# Minibinder designs against a bacterial carrier domain

A serine at the start of a helix, flanked by an aspartate and an isoleucine, marks this site on a bacterial carrier domain-containing protein. Nonpolar side chains lie nearby, with charged ones around them. All structures and binding outcomes here were computed, and none was measured.

Target sequence: MLDNHPQILSVVQEVIHQSSGVSLDRITPESTLFDDLAIDSIDMVDILFNLERKYAIELKIGEIEQYSKAEMGNEPFEIDQVITEKGLEVLRRIIPEIDATKLVQGITIHDIIRLITVRSLANMVAVQIDKKNS

Starting 88-residue binder: DEEEEEEEEEEEEEEEEGESSSTKRFKRRMRRLLPLLYKLKRRSDSGESDEILEEIIEKMEEALDSGPPSEDAIKEINEDLLRFLIRN

Predicted complex (target, then binder):
């Protein structure tokens, strides 16, 4: 978990800075990558690749949806791409670092990536490092 | 001895006369990204992801071969990459 890897947050901030050119003082743990920092998909791929290379891990954003669906049982995670109320409850558990006020009715599965913060990404890295070492 | 010096070598690629600085930066970023996309395509374990990546690669190579890419071409590449990221 991220608490066992105190360096990861600063490494993620530096990788974001190098890939996007966003100044380090704007790259706070609570900043969302796409909305707050205006990072685009090209930068996001570069960021993920550099973190994967640095830690010898795999980072897959699509796993957020997959893990959420696995906790739904027989209830739908989304209907016509709109995340259900139960889906939002599960999502809060899967990525607890996001701003819960943004998990509102009406958001779609395509909005999940826009909720990812710098801290969320750092925690994803830490989880994958722990998973690789277990 | 510093990582900043290594980044300057990426400017050795030929640039078309008259291209804006934003176009030059976009093309440099795409040239850096292409090898990563080929690596991702080789790792792909679904035909859908493989097709999405192949389409993105084709668009990037076309944009690098032509004059300045249109805003729509840039937007389309970014949207396709977003679609790949949320699925993978």
């Amino acid at each position: 978990m991220l608490d066992n890897h105190p360096q990861i947050l600063s490494v993620v901030q530096e990788v974001i800075h190098q890939s996007s050119g966003v100044s380090l003082d704007r790259i706070t743990p609570e900043s969302t990558l796409f909305d707050d920092l205006a990072i685009d998909s090209i930068d996001m791929v570069d960021i993920l690749f550099n973190l994967e290379r640095k830690y010898a891990i795999e980072l897959k954003i699509g796993e957020i949806e997959q893990y959420s669906k696995a906790e739904m049982g027989n209830e739908p995670f989304e209907i016509d791409q709109v995340i259900t109320e139960k889906g939002l409850e599960v999502l809060r558990r899967i990525i607890p670092e996001i701003d819960a006020t943004k998990l509102v009715q009406g958001i779609t599965i395509h909005d999940i990536i826009r909720l990812i913060t710098v801290r969320s990404l750092a925690n994803m890295v830490a989880v994958q490092i722990d998973k690789k070492n277990s | 001895d510093e990582e900043e010096e290594e980044e300057e070598e990426e400017e050795e690629e030929e640039e078309e006369e008259g291209e804006s600085s934003s176009t030059k930066r976009f093309k440099r970023r795409m040239r850096r990204l292409l090898p990563l996309l080929y690596k991702l395509k080789r790792r792909s374990d679904s035909g859908e992801s493989d097709e999405i990546l192949e389409e993105i690669i084709e668009k990037m190579e076309e944009a690098l071969d032509s004059g300045p890419p249109s805003e729509d071409a840039i937007k389309e590449i970014n949207e396709d990459l977003l679609r790949f990221l949320i699925r993978n």

The binder's first helix lay along target Ile42, Val45 and Phe49, while its third ran from target Ser41 toward His110 and Ile113. Each design was compared with the parent, the best design up to that point. Mutated residues always belong to the binder, and their contact partners to the target.

## 1. Asn78Leu

Asn78, in the third helix, rested against target Asp40 and Ile42 and hydrogen-bonded with Ser41. With leucine there, the design ranked better and became the parent. Leu78 kept the packing and its backbone bond to Ser41, giving up the side-chain bond. Elsewhere, binder Leu40 reached target Phe49, and Leu82 lost its backbone bond to Ser41. A nonpolar neighbour probably suited Ile42 better than an amide did.

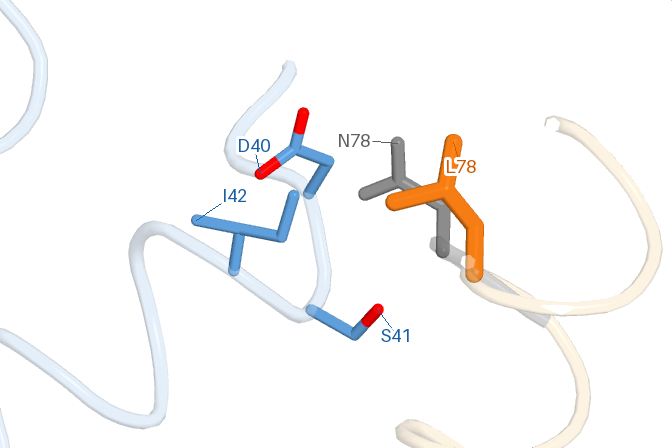
Asn78Leu beside target Asp40, Ser41 and Ile42, with the old side chain in gray, the new one in orange and target residues in blue. Here and below, any dashes link polar atoms that lie close in one sampled model; the text counts only contacts that most of the models share.

## 2. Leu78Arg

Arginine replaced the leucine lying against target Asp40 and Ile42. The modelled interaction got weaker, so leucine stayed. Arg78 formed a salt bridge with Asp40, and binder Arg32 formed another with Asp46, but binder Leu40 left Phe49. The new charge pairs apparently did not repay the loss of nonpolar packing.

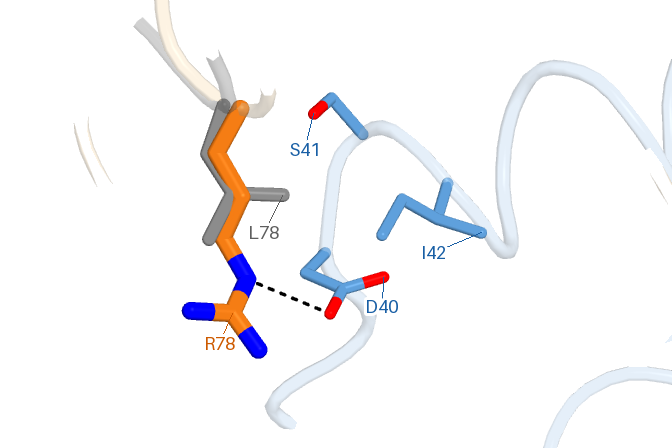
Leu78Arg with target Asp40, Ser41 and Ile42.

## 3. Glu5Ala, Glu55Ser, Leu82Phe, Arg83Asp

Of these positions, only Leu82 in the third helix had steady contacts, with target Phe34 and Ile113. The combination was predicted to bind more tightly and was carried forward. Phe82 extended the packing to His110 and Arg114, Asp83 hydrogen-bonded to His110, and binder Leu81 gained Val45. Ala5 and Ser55 stayed clear of the target. A broader ring and an acid beside the histidine were plausible contributors, though neither was tested alone.

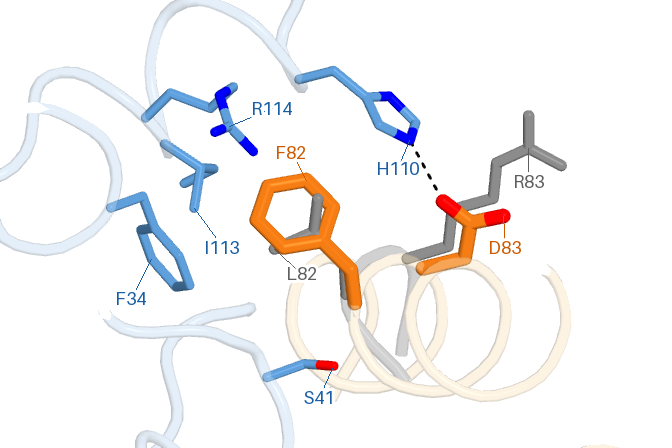
Leu82Phe and Arg83Asp near target Phe34, His110, Ile113 and Arg114.

## 4. Met30Leu, Ile86Ala

Met30 in the first helix grazed target Ile42, and Ile86 in the third lay against His110 and Ile113. This design ranked better and took over as parent. Leu30 remained marginal, Ala86 kept only Ile113, and binder Arg87 gained contact with Ile109. The smaller residue may have let the helix end settle closer, but the two mutations were not separated.

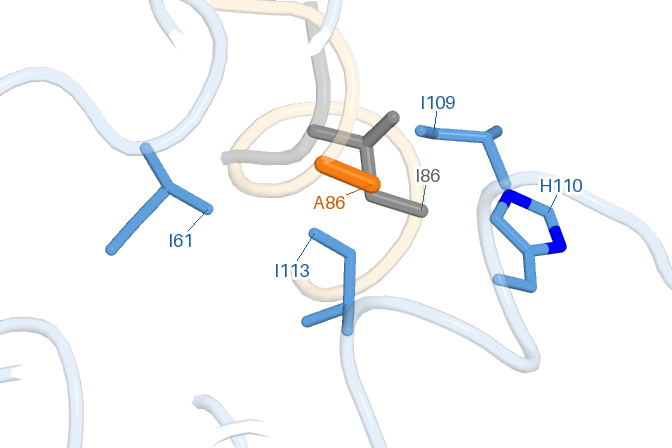
Ile86Ala near target Ile109, His110 and Ile113.

## 5. Glu12Ala

Glu12 sat in a loop without a lasting target contact. Changing it to alanine left the ranking essentially unchanged, and the parent was kept. Ala12 likewise lay outside the interface.

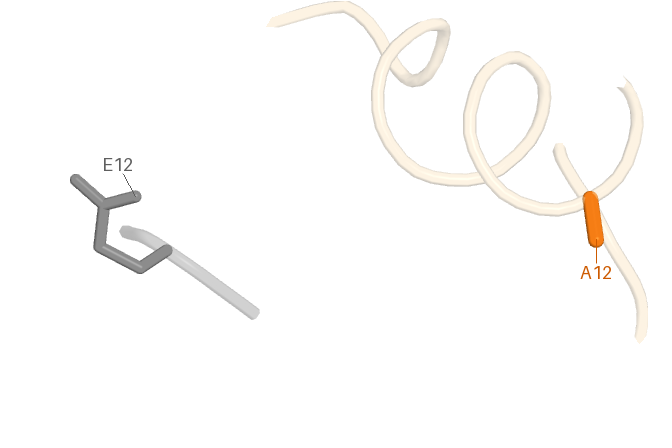
Glu12Ala, with the old binder laid onto the new pose and no target residue close enough to draw.

## 6. Leu40Ala, Phe82Leu, Leu85Glu, Arg87Lys

Leu40 touched target Phe49, Phe82 covered the patch around Ile113, and Leu85 lay against Ser41, Met44 and Val45. Arg87 formed salt bridges with Glu65 and Glu78. The design ranked far worse and was dropped. Ala40 still reached Phe49, but Leu82 lost Phe34 and Arg114, and Lys87 made no salt bridge. Glu85 put a charge against nonpolar Val45 and Leu48, a likely cost among several.

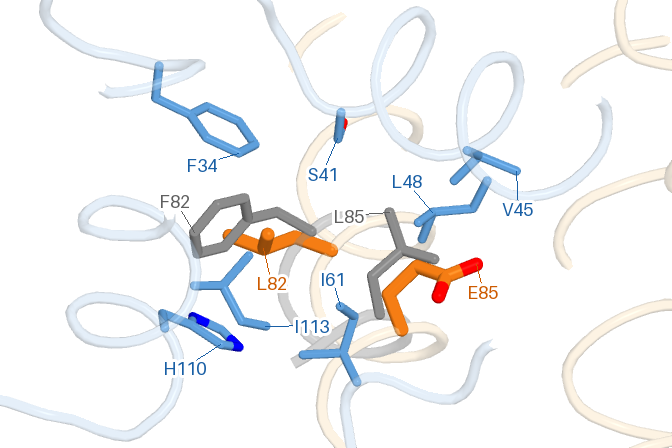
Leu85Glu and Phe82Leu near target Phe34, Val45, Leu48, His110 and Ile113.

## 7. Leu78Met

Methionine replaced Leu78, which touched target Ile42 and bonded to Ser41 through its backbone. Predicted binding was about the same, so leucine remained. Met78 packed against Asp40 and Ile42, the Ser41 bond passed to binder Phe82, and Phe26 left Ile42. Either flexible nonpolar side chain seemed adequate.

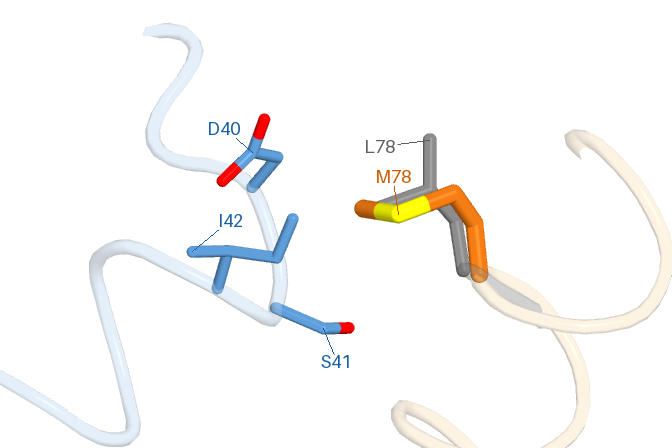
Leu78Met beside target Asp40, Ser41 and Ile42.

## 8. Phe26Thr, Asp83Gln

Phe26 in the first helix touched target Ile42, while Asp83 hydrogen-bonded to His110. Together the mutations made little difference to the ranking and were not kept. Thr26 had no steady contact, Gln83 touched His110 without the bond, and binder Arg87 lost Ile109. None of these interactions appeared essential.

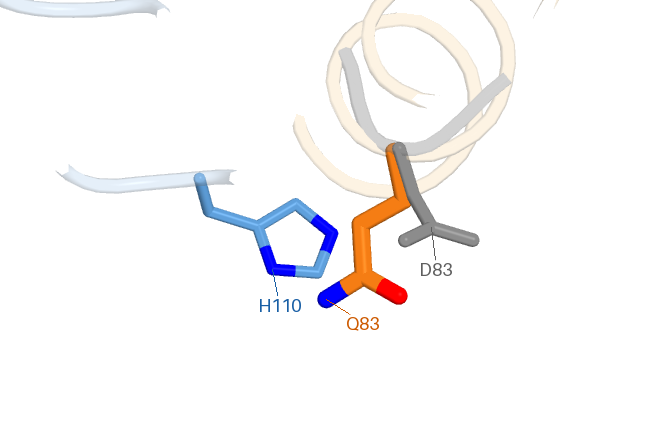
Asp83Gln beside target His110.

## 9. Leu30Asp, Leu33Phe, Lys39Tyr, Leu40Phe

Along the first helix, Leu30 brushed target Ile42, Leu33 lay on Ile42 and Val45, and Lys39 and Leu40 met Phe49. The modelled interaction got much weaker, and the parent stood. The binder shifted: Asp30 and Phe40 had no steady partners, Phe33 kept only Ile42, and Tyr39 lay on Val45. Binder Arg29 lost Asp40 and Ile42. The added rings may not have fitted the original helix packing.

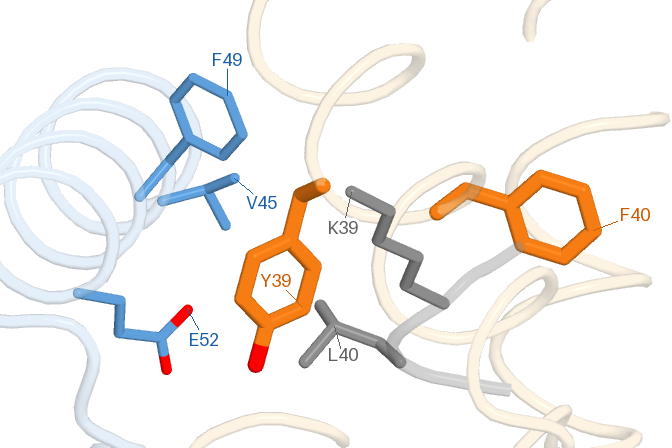
Lys39Tyr and Leu40Phe near target Val45, Phe49 and Glu52, with the old binder laid onto the new pose.

## 10. Leu40Phe

Here Leu40, which lay against target Phe49, was changed alone. The design ranked worse and was set aside. Phe40 touched Val45 instead of Phe49, and binder Leu37 also met Val45. The rigid ring probably could not occupy leucine's place, so being nonpolar was not enough.

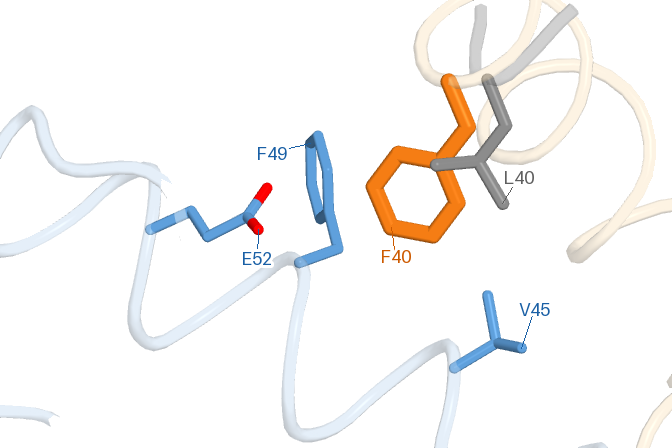
Leu40Phe near target Val45, Phe49 and Glu52.

## 11. Leu40Arg, Arg43Thr

Leu40 touched target Phe49, while binder Arg43, about a turn further along, paired with Glu52 and touched Glu58. The variant was predicted to bind more weakly and was not adopted. Arg40 kept Phe49 and took over the Glu52 salt bridge, but Thr43 had no steady partner. Binder Leu37 gained Phe49 as Lys39 lost it, and Leu36 lost Val45. Relocating the charge seemingly disturbed the surrounding packing.

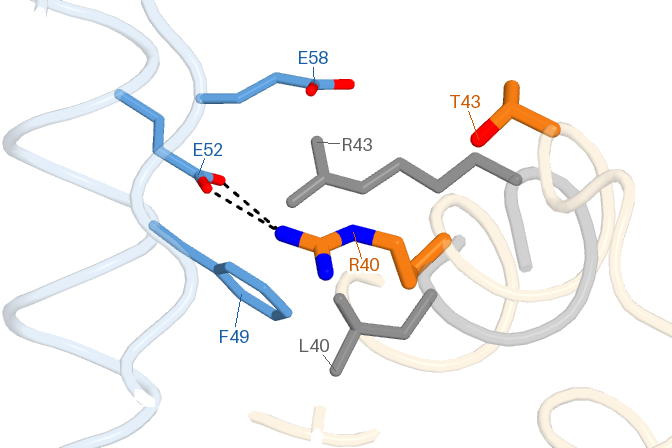
Leu40Arg and Arg43Thr near target Phe49, Glu52 and Glu58.

## 12. Phe82Leu, Arg87Pro

Phe82 contacted target Phe34, His110, Ile113 and Arg114, and Arg87 touched Ile109 and paired with Glu65 and Glu78. The design ranked far below the parent, which was retained. Leu82 kept only Phe34 and Ile113, and Pro87 touched only Gly62. Reduced packing, lost salt bridges and proline's tendency to disrupt helices could all have contributed.

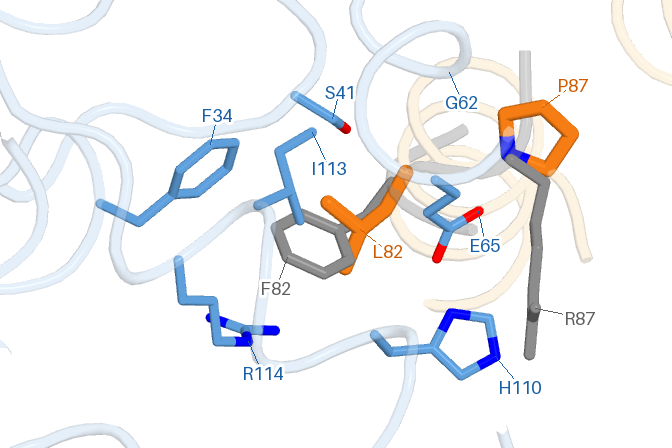
Phe82Leu and Arg87Pro near target Phe34, Gly62, Glu65, His110, Ile113 and Arg114.

## 13. Leu85Ile

Leu85 nestled against target Ser41, Met44 and Val45. With isoleucine, the modelled interaction held roughly level, and leucine was kept. Ile85 preserved those contacts and added Ile61, suggesting that this spot accepted either branched nonpolar shape.

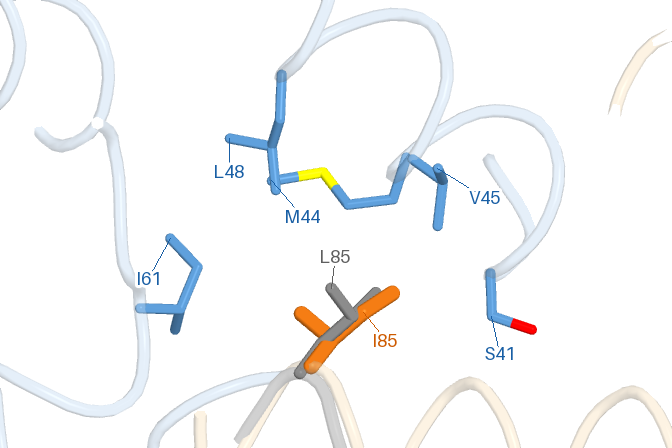
Leu85Ile among target Ser41, Met44, Val45, Leu48 and Ile61.

## 14. Arg29Pro, Lys39Glu, Leu40Val, Ala86Glu

Arg29 paired with target Asp40 and Asp43 and lay against Ile42. Lys39 and Leu40 touched Phe49, and Ala86 touched Ile113. This set ranked far worse and was discarded. No reliable binding arrangement emerged, so new contacts could not be read. Proline would remove the salt bridges and could distort the first helix, but its share of the loss was unknown.

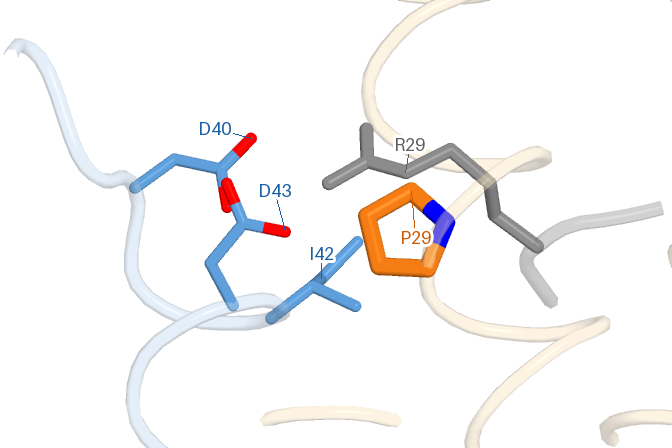
Arg29Pro with target Asp40, Ile42 and Asp43.

## 15. Lys39Arg

Lys39 lay against target Phe49, close to the like charge of Arg53. Arginine ranked about level with it and was not carried forward. Arg39 kept both the packing and the nearby positive charge, consistent with a conservative swap.

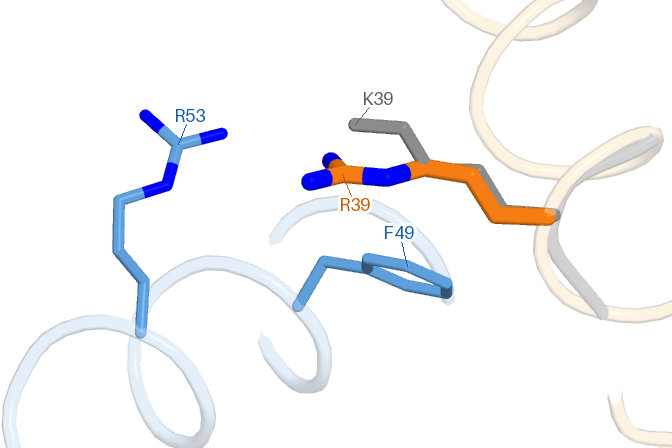
Lys39Arg beside target Phe49 and Arg53.

## 16. Leu81Phe, Phe82Val

Leu81 touched target Ser41, Ile42 and Val45, while Phe82 spanned Phe34, His110, Ile113 and Arg114. The pair was expected to hurt binding, so the parent stayed. Phe81 kept leucine's partners, but Val82 reached only His110. Contacts along the first helix also rearranged, and binder Arg43 lost Glu52. Valine was probably too short for its patch, though the ring at 81 may also have mattered.

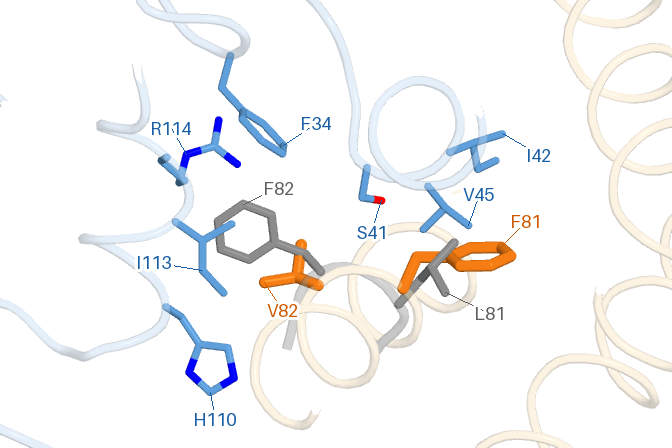
Phe82Val and Leu81Phe near target Phe34, Ile42, Val45, His110 and Ile113.

## 17. Arg29Phe, Leu40Val, Leu81Ser, Arg87Tyr

Arg29 paired with target Asp40 and Asp43, and Arg87 with Glu65 and Glu78. Leu40 lay on Phe49, and Leu81 on Ser41, Ile42 and Val45. Predicted binding was much weaker, and the design was dropped. Its placement was too uncertain to assign contacts. Removing these charges while shrinking both leucines plausibly undermined both binding helices.

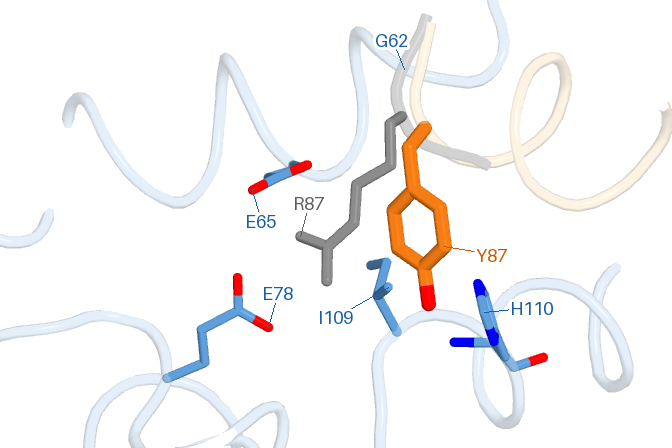
Arg87Tyr near target Glu65, Glu78 and Ile109, with the variant laid onto the earlier design's pose.

## 18. Leu33Arg, Leu36Phe, Leu40Phe, Leu78Ala

These leucines covered the target's nonpolar ridge: Leu33 on Ile42 and Val45, Leu36 on Val45 and Phe49, Leu40 on Phe49 and Leu78 on Ile42. The design ranked far worse and was not kept. Arg33 added a salt bridge to Asp46 and a bond to the Ile42 backbone, and Phe36 reached Glu52. However, Phe40 had no steady contact, Ala78 lost Ile42, and binder Lys39 left Phe49. Leu40Phe had been unfavorable alone and probably explained part of the decline.

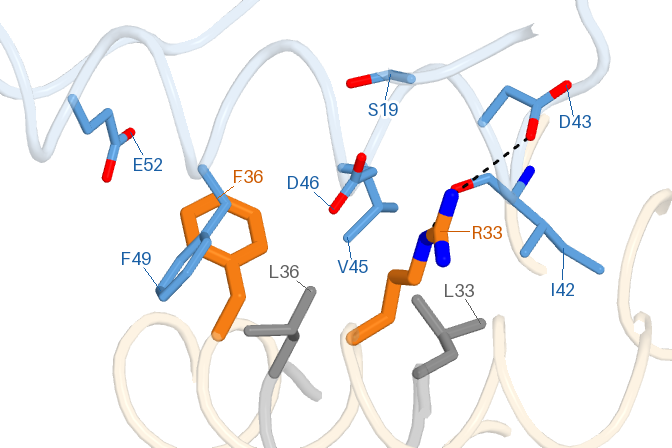
Leu33Arg and Leu36Phe near target Ile42, Val45, Asp46, Phe49 and Glu52.

## 19. Leu30Ala

Leu30 only skimmed target Ile42. Trimming it to alanine had no clear effect on the ranking, and the parent remained. Ala30 made no steady contact, suggesting that this side chain added little to the interface.

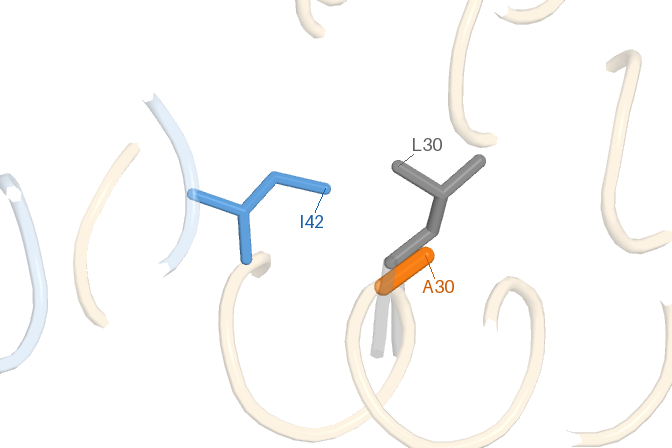
Leu30Ala near target Ile42.

## What the predictions favor

Design 4 was the best overall, ranking far better than the start with a confidently predicted interface. It carried Glu5Ala, Met30Leu, Glu55Ser, Asn78Leu, Leu82Phe, Arg83Asp and Ile86Ala.

Final sequence: DEEEAEEEEEEEEEEEEGESSSTKRFKRRLRRLLPLLYKLKRRSDSGESDEILESIIEKMEEALDSGPPSEDAIKEILEDLFDFLARN

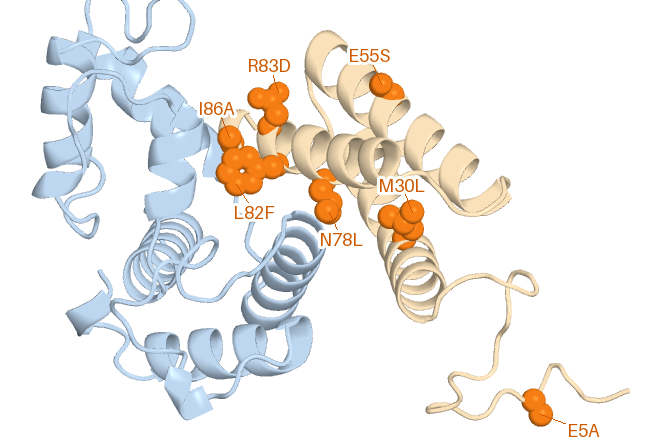
The final complex, with the target in pale blue, the binder in pale orange and side chains that differ from the start as orange spheres.

The predictions favored aliphatic side chains over target Ile42, Met44, Val45 and Phe49, supplied by binder leucines 33, 36, 40, 78, 81 and 85. Methionine served equally at 78, as did isoleucine at 85. The target patch around Phe34 and Ile113 appeared to prefer phenylalanine at binder position 82, with a small residue at 86, although both inferences came from combined mutations.

Around this core, binder Arg29 paired with target Asp40 and Asp43, Arg43 with Glu52, and Arg87 with Glu65 and Glu78. Every design replacing one of these arginines ranked worse, always with other mutations present. Binder positions 12, 26, 30 and 83 looked tolerant, and 39 accepted lysine or arginine.

The clearest things to avoid were arginine at binder position 78 and phenylalanine at 40. Combined mutations also argued against acids at 85 or 86, smaller residues at 82 and prolines in the binding helices. A new salt bridge did not improve predicted binding in designs that also disturbed the nonpolar packing.